An arginine stands out from one helix of this target, an acyl carrier protein from a Pseudomonadota bacterium. Its long, positively charged side chain sits among an isoleucine, a leucine and small alanines, with acidic residues toward the edges of the site. We start with a 94-residue helical minibinder that lays its third and fourth helices against this patch.

The target sequence: MTVKPTESDLRQLIAGVVNREIGLLTPETSLQDALCIDSIDVLRLLAAAEQRYGIHIADEEMVELRCYGDLLGLLGIRTPEPVS

The starting binder: PPPREIAEIAAILTDLIDRLQRAAEAPRISRGEVRSLARQLREYFVRLSPKIEAFFQEFLRDIEEAESEDELRNAAQISVLVLRRYLKMFLRAQ

Folding the sequences together gives this model.
Amino acid sequence: MTVKPTESDLRQLIAGVVNREIGLLTPETSLQDALCIDSIDVLRLLAAAEQRYGIHIADEEMVELRCYGDLLGLLGIRTPEPVS
Amino acid sequence: PPPREIAEIAAILTDLIDRLQRAAEAPRISRGEVRSLARQLREYFVRLSPKIEAFFQEFLRDIEEAESEDELRNAAQISVLVLRRYLKMFLRAQ
Repeated sequence: MTVKPTESDLRQLIAGVVNREIGLLTPETSLQDALCIDSIDVLRLLAAAEQRYGIHIADEEMVELRCYGDLLGLLGIRTPEPVS
Repeated sequence: PPPREIAEIAAILTDLIDRLQRAAEAPRISRGEVRSLARQLREYFVRLSPKIEAFFQEFLRDIEEAESEDELRNAAQISVLVLRRYLKMFLRAQ
């Protein structure tokens, strides 16, 4: 019923919200500034993610959301582990 | 708008959002009912926050372009979540 949150699937979801091709996304990419979307579009993205992934995003979690990395963390999508 | 008017409009919006949610949860979703509720929501919500106009333009487009009940239901459900949260954020900032 619900889809597993993966970075690939999330990129498709974001592309749908912004109605254009999405370029390079890094954890530091600002959701509003670099993607040229406003706070209402962020709410649309979050609502779409909740429906697609079958999750609930609390208001407190939403206030902390600023960058793509914050969204990855919220969805449980792992960042690459450092190699050294 | 003045504080009393904000409270009156917020109450109307809350009722309309609740009605939209019920329409989205109905066994047979009605495009006409969803469209009518979206237009009423736009009329009142824009008076509080003109910035939301672009959202309603996209929502109304999604309603007309939906090719299945599932697509229409998804559009309405997403809109309920967005509108409810945005109204909450707006009222907190007052």

Every structure and every change in binding described here is computed, and none is measured. Each mutant changes only the binder and is compared with the working design, the best one found up to that point.

What happens when L81N, V82M and R85N change the middle of helix 4? Leu81 rests on the target's Ala47 and Gln51, and Val82 on its Leu43 and Arg44. Arg85 lies against target Leu43 and Met62, forms a salt bridge with Glu50 and hydrogen bonds to the backbone of Ile57. The combination is predicted to be severely damaging, and no reliable bound structure emerges. Asparagine is probably too short to do the arginine's work, though any of the substitutions could contribute.

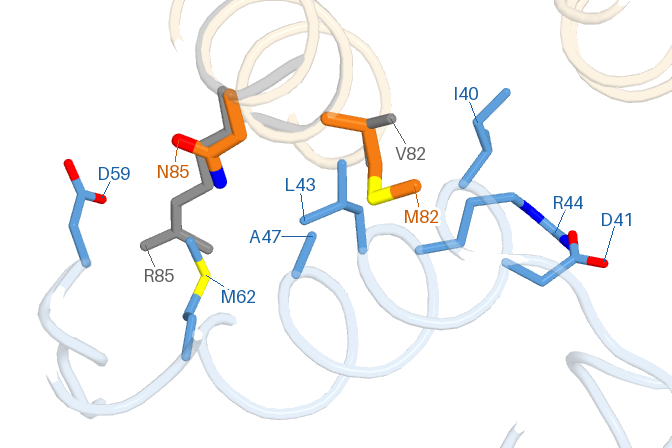
R85N and V82M, laid onto the earlier design's pose near target Leu43, Arg44 and Met62, with old side chains in gray, new ones in orange and target residues in blue. The close-ups each come from a single predicted structure, whose polar contacts are dashed; the discussion ignores those that don't recur across predictions.

How does the binder respond to the charge reversal E58K? Its Glu58, on helix 3, forms a salt bridge with the target's Arg44. The swap is predicted to be tolerated, with about the same result as before, so the working design stays. Lys58 lies against Arg44 despite their like charges, which suggests that the salt bridge contributes little.

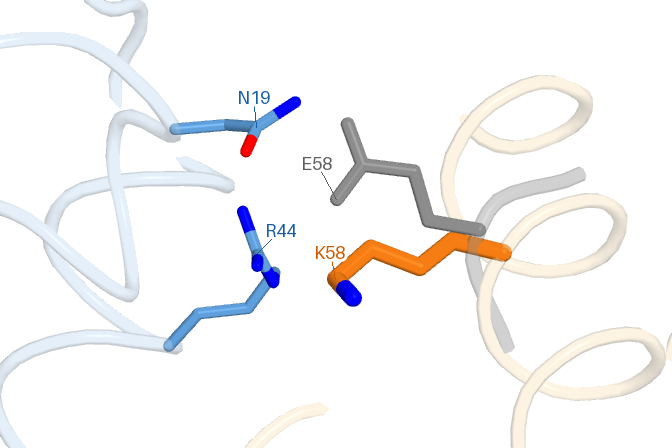
E58K beside target Asn19 and Arg44.

What about E58V, R61F and R85Y together? These replace the partner of target Arg44, an arginine with no steady target contact, and the arginine that reaches target Glu50. They are predicted to destabilize the complex greatly, leaving its arrangement uncertain. Since Glu58 has just proved replaceable, suspicion leans toward position 85, where tyrosine offers no positive charge.

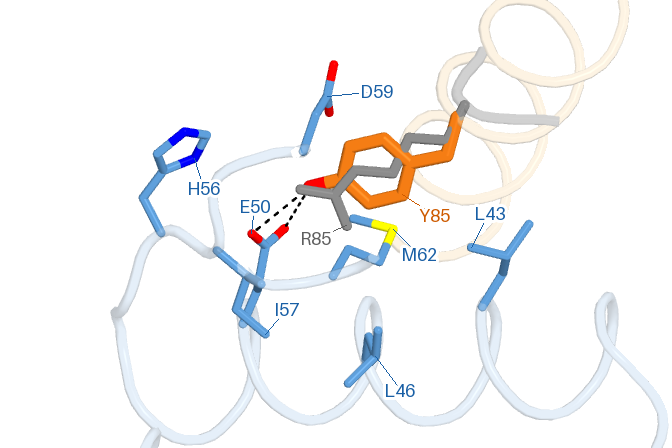
R85Y with target Leu43, Glu50, Ile57 and Met62.

How do F55K, R85F and K88R fare? Phe55 covers the target's Ile40 and Arg44, Arg85 spans its Leu43 and Glu50, and Lys88 pairs with its Asp59. This mutant is predicted to be very damaging, with no dependable binding mode. Phenylalanine cannot make Arg85's polar bonds, and lysine at 55 could bring a charge close to target Arg44, so there is more than one plausible cause.

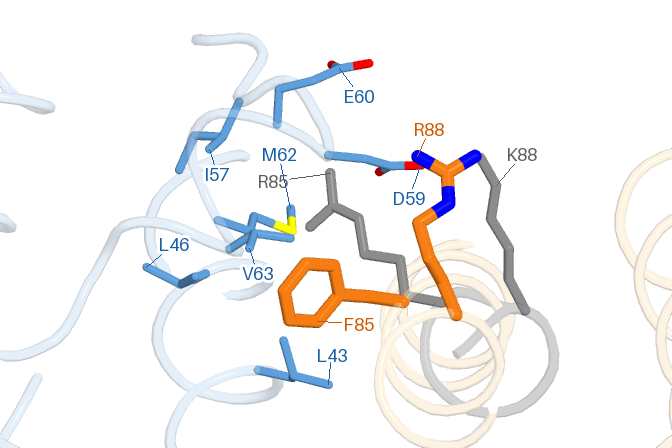
R85F and K88R near target Leu43, Ile57, Asp59 and Met62.

Next, what do F55E, R85K and Y86F do? Along with Phe55 on target Ile40 and Arg44, and Arg85 at target Glu50, they alter Tyr86, which leans on the target's Ile40 and Leu43. A large destabilization is predicted, and the binder finds no convincing placement. Keeping a positive charge at 85 is not enough in this company, perhaps because glutamate makes a poor cover for the greasy target Ile40.

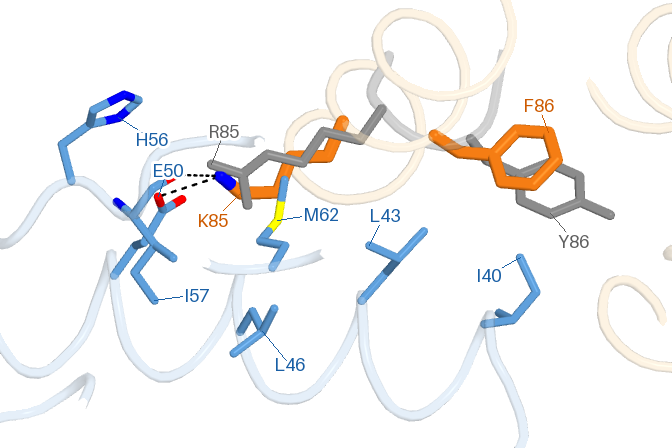
R85K and Y86F near target Ile40, Leu43, Glu50 and Ile57.

What comes of Y44N, I78F and L81K? The binder's Tyr44, on helix 2, has no steady contact with the target, while Ile78 sits on target Ala47 and Ala48, and Leu81 on Ala47 and Gln51. The set is predicted to be tolerated, without a gain that would displace the working design. Phe78 covers both alanines and extends to target Arg44. Lys81 keeps Ala47 and forms a salt bridge with target Glu50, and Val82 picks up target Ile40. The small alanines seem to leave room for a larger neighbor.

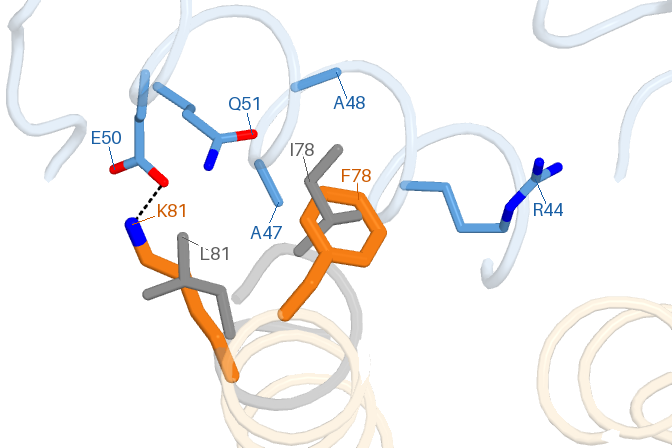
I78F and L81K over target Arg44, Ala47, Ala48, Glu50 and Gln51.

And I78W with R85Q and K88H? The old residues meet the target's alanine pair, its Glu50 region and its Asp59, respectively. The mutant is predicted to be strongly damaging and yields no trustworthy complex. It gives up positive charges facing the target's acidic edge, a likely cost, although the bulky tryptophan could also be responsible.

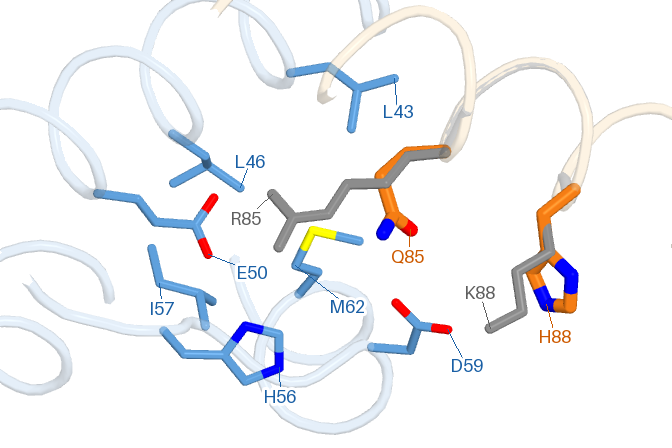
R85Q and K88H, laid onto the earlier design's pose near target Glu50, Ile57 and Asp59.

What if helix 3 takes A54G, F55H and E58H? Ala54 makes no steady contact, Phe55 lies on target Ile40 and Arg44, and Glu58 pairs with that same arginine. Together they are predicted to be advantageous, and this mutant becomes the working design. Gly54 remains out of contact, His55 only grazes Ile40 and Arg44, and His58 rests against Arg44 in place of the salt bridge. These lighter contacts do not explain the gain, and no single substitution can claim it.

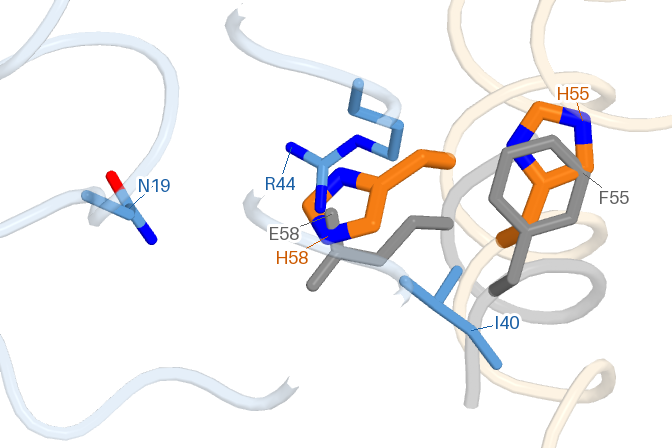
F55H and E58H near target Asn19, Ile40 and Arg44.

What does R85K do alone? Arg85 still touches the target's Leu43, Met62, Glu50 and Ile57 backbone. The substitution is predicted to destabilize the complex, so arginine stays. Lys85 preserves the bonds to Glu50 and Ile57 and the contact with Met62, and even adds a salt bridge to target Asp59, but it loses Leu43. Charge is apparently only part of the job, and arginine's broad, flat tip may fit this spot better.

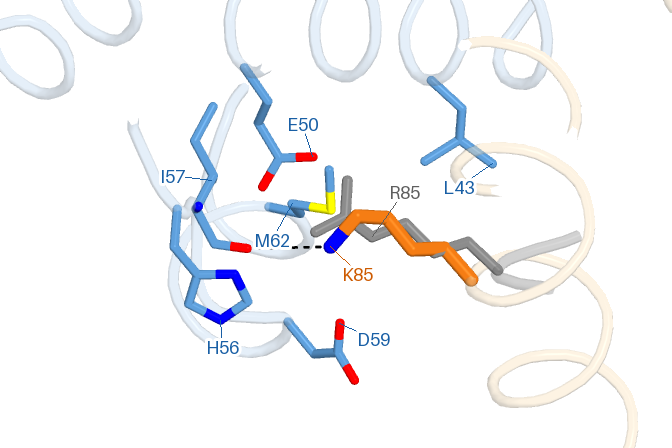
R85K among target Leu43, Glu50, Ile57, Asp59 and Met62.

How does the interface take K51I, I52G and L81Y? Lys51 brushes the target's Ile40, Ile52 sits against it, and Leu81 contacts target Ala47. The prediction is a severe destabilization, with no well-defined complex, even though Arg85 is intact. Glycine removes a hydrophobic contact and may loosen helix 3, while tyrosine may crowd position 81.

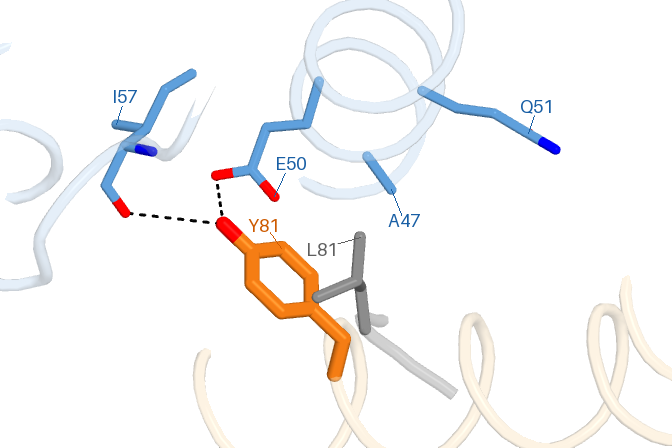
L81Y near target Ala47, Glu50, Gln51 and Ile57.

What is the effect of E69Q, Q77N and M89Q, spread along helix 4? Glu69 has no steady target contact, Gln77 just reaches the target's Gln51, and Met89 lies on its Leu43. These substitutions are predicted to stabilize the complex, and all are carried forward. Asn77 now sits against target Gln51 and hydrogen bonds to it, while Gln89 only skims Leu43 and Gln69 stays out of contact. The pairing of amides is a reasonable explanation, but Q77N is not tested by itself.

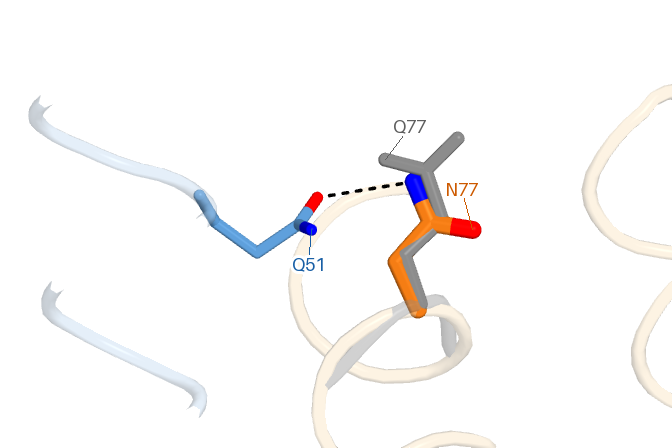
Q77N beside target Gln51.

What follows from K51V, I78V and R85P? Lys51 lightly meets target Ile40, Ile78 now covers target Ala47, Ala48 and Gln51, and Arg85 holds its usual partners around Glu50. The mutant is predicted to be highly damaging, and its position on the target is unresolved. Proline is the obvious suspect, since it removes the arginine's bonds and tends to kink a helix.

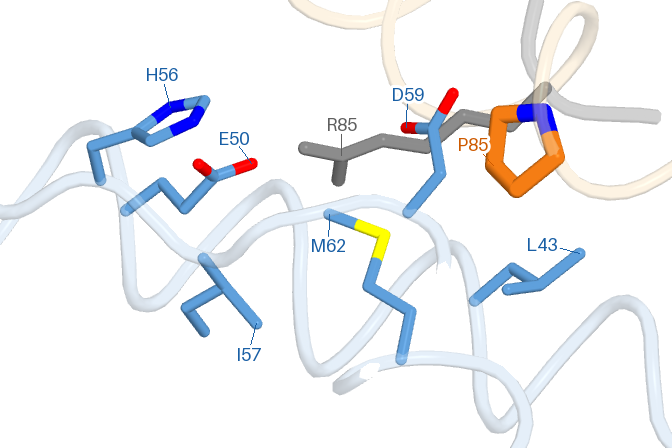
R85P near target Leu43, Glu50, Ile57 and Met62.

How about I52V, H55N and R85H? Ile52 contacts target Ile40, His55 grazes Ile40 and Arg44, and Arg85 reaches across to Glu50 and Ile57. Heavy damage is predicted, without a credible bound arrangement. Every replacement is smaller than the original, and histidine probably lacks both the reach and the steady charge that position 85 calls for.

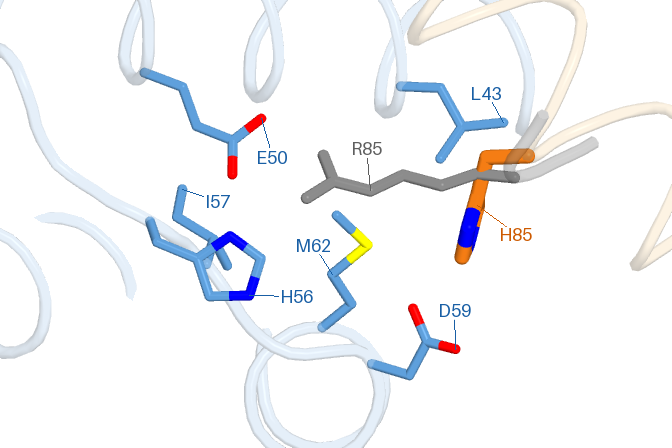
R85H near target Leu43, Glu50, Ile57 and Met62.

Does S79A make a difference? Ser79 sits in helix 4 with no steady contact to the target. The substitution is predicted to be advantageous and joins the working design. Ala79 makes no target contact either, yet Lys51 and His55 settle onto target Ile40, His55 hydrogen bonds to target Asp38, and Leu81 gives up a contact with target Glu50. Alanine favors helices more than serine does, so it may act indirectly by steadying the binder or shifting how its helices sit.

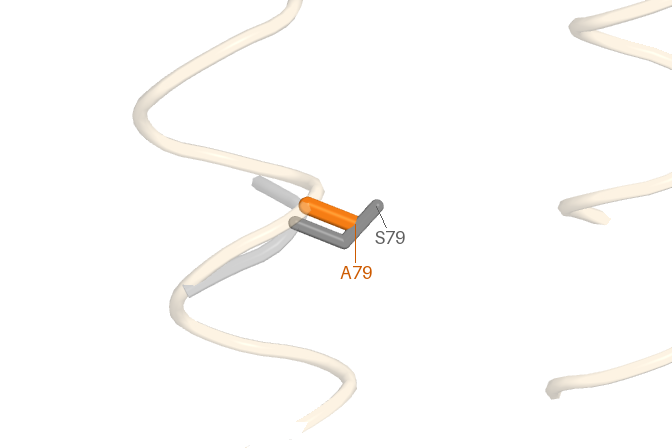
S79A, with no target residue close enough to be drawn.

What do K51E, I78M and R92K bring? Lys51 now rests on target Ile40, and Ile78 on target Ala47, Ala48 and Gln51. Arg92, paired with target Asp59 at the start, no longer has a steady partner. The mutant is predicted to destabilize the complex sharply. Glu51 leaves Ile40 and Lys92 stays out of contact. Met78 keeps the alanines, but both it and Asn77 lose target Gln51, while Gln89 gains target Leu43. Both ends of the target helix seem less well held, and the new glutamate may also be repelled by target Asp38 and Asp41.

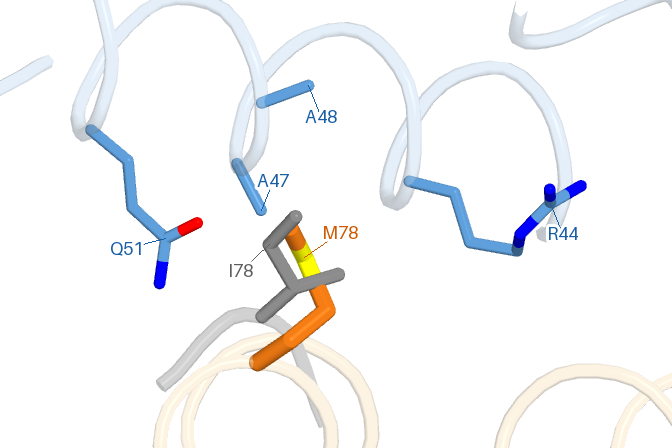
I78M near target Arg44, Ala47, Ala48 and Gln51.

Where does Y86W lead? Tyr86 lies across the target's Ile40 and Leu43. This change is predicted to be damaging, and tyrosine is retained. Trp86 touches the same residues, but Lys51 loses its contact with Ile40. The larger ring appears to add no useful coverage and may disturb its neighbors.

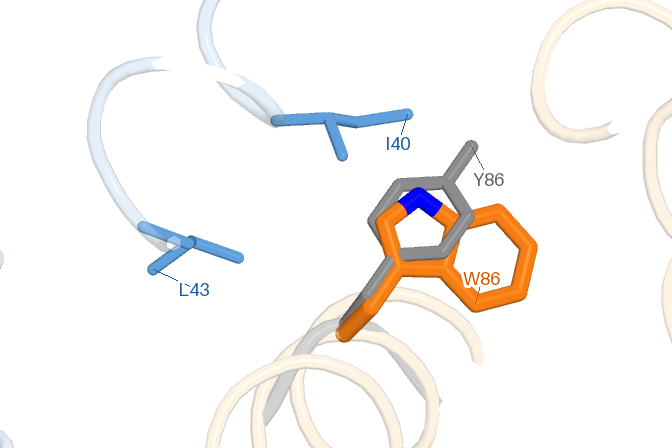
Y86W against target Ile40 and Leu43.

What happens with the hydrophobic trio N77L, I78M and Q89M? Asn77 hydrogen bonds to target Gln51, Ile78 covers that residue and the alanines, and Gln89 skims target Leu43. A large loss of stability is predicted for the complex. Met78 keeps the isoleucine's partners and Met89 regains Leu43, but Leu77 falls out of contact. The missing hydrogen bond may matter, although I78M is shared with an earlier poor mutant and could also be costly.

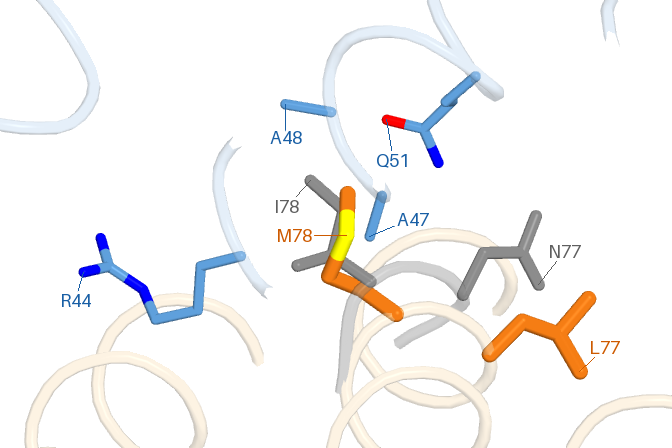
I78M and N77L near target Ala47, Ala48 and Gln51.

How much does F59R change? The binder's Phe59, on helix 3, makes only glancing contact with the target's Arg44. This single substitution is predicted to be severely damaging, and no reliable complex forms in the model. Repulsion from Arg44 is possible, but lysine at 58 was tolerated beside it. Phe59 may instead help hold the binder's own helices together, a role that a charged residue would fill badly.

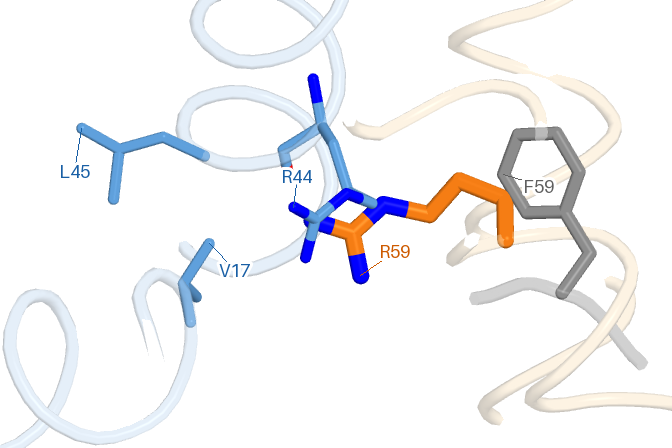
F59R, laid onto the earlier design's pose near target Val17, Arg44 and Leu45.

What about L81F, V82A and K88R? Leu81 sits on target Ala47, Val82 on target Leu43 and Arg44, and Lys88 pairs with target Asp59. The combination is predicted to destabilize the complex substantially. Ala82 and Arg88 keep the old partners, Phe59 gains target Arg44, and Phe81 spreads over target Leu43, Leu46, Ala47, Glu50 and Met62. Meanwhile Arg85 trades target Glu50 and the Ile57 backbone for Asp59, and Lys51 loses target Ile40. The phenyl ring seems to take the arginine's space, so its wider contact may come at the expense of more valuable bonds.

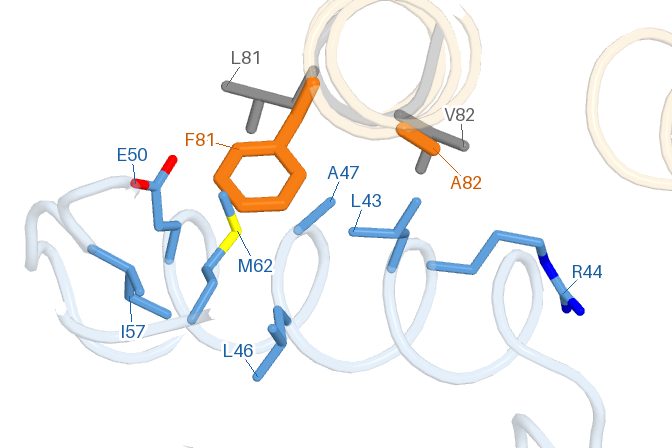
L81F and V82A near target Leu43, Arg44, Leu46, Ala47, Glu50 and Met62.

The best design overall is the one completed by S79A, which also carries A54G, F55H, E58H, E69Q, Q77N and M89Q. It is predicted to bind far better than the starting design, with a confidently modelled interface.

Its sequence: PPPREIAEIAAILTDLIDRLQRAAEAPRISRGEVRSLARQLREYFVRLSPKIEGHFQHFLRDIEEAESQDELRNAANIAVLVLRRYLKQFLRAQ

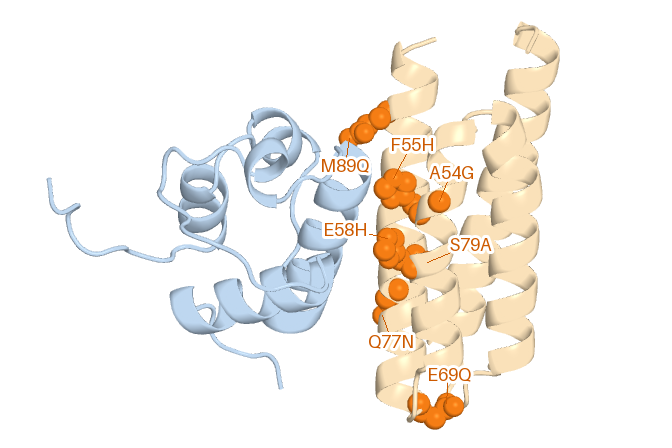
The whole final complex, with the target in pale blue, the binder in pale orange and the side chains that differ from the start as orange spheres.

What does this target want from a binder? The predictions favor arginine at binder position 85, lying over the target's Leu43 and Met62 while bonding to Glu50 and the Ile57 backbone. Even lysine falls short, and every mutant that replaces this arginine does worse. Around it, the favored design places hydrophobic side chains along the target helix: Ile52 and Tyr86 on Ile40, Val82 on Leu43 and Arg44, and Ile78 and Leu81 over the alanine patch.

At the margins, the predictions favor polar partners, although these are tested only in combinations. Asn77 bonds to target Gln51, Lys88 pairs with target Asp59, and His55 bonds to target Asp38 and Asp41. The target's prominent Arg44 appears to need no opposite charge, and His58 simply rests against it. Residues with little or no target contact also count, with alanine favored over serine at 79 and phenylalanine over arginine at 59. The predictions argue against tryptophan at 86 and, less directly, against an aromatic ring at 81, a glutamate at 51 or a methionine at 78. Above all, they favor leaving Arg85 room to reach its partners.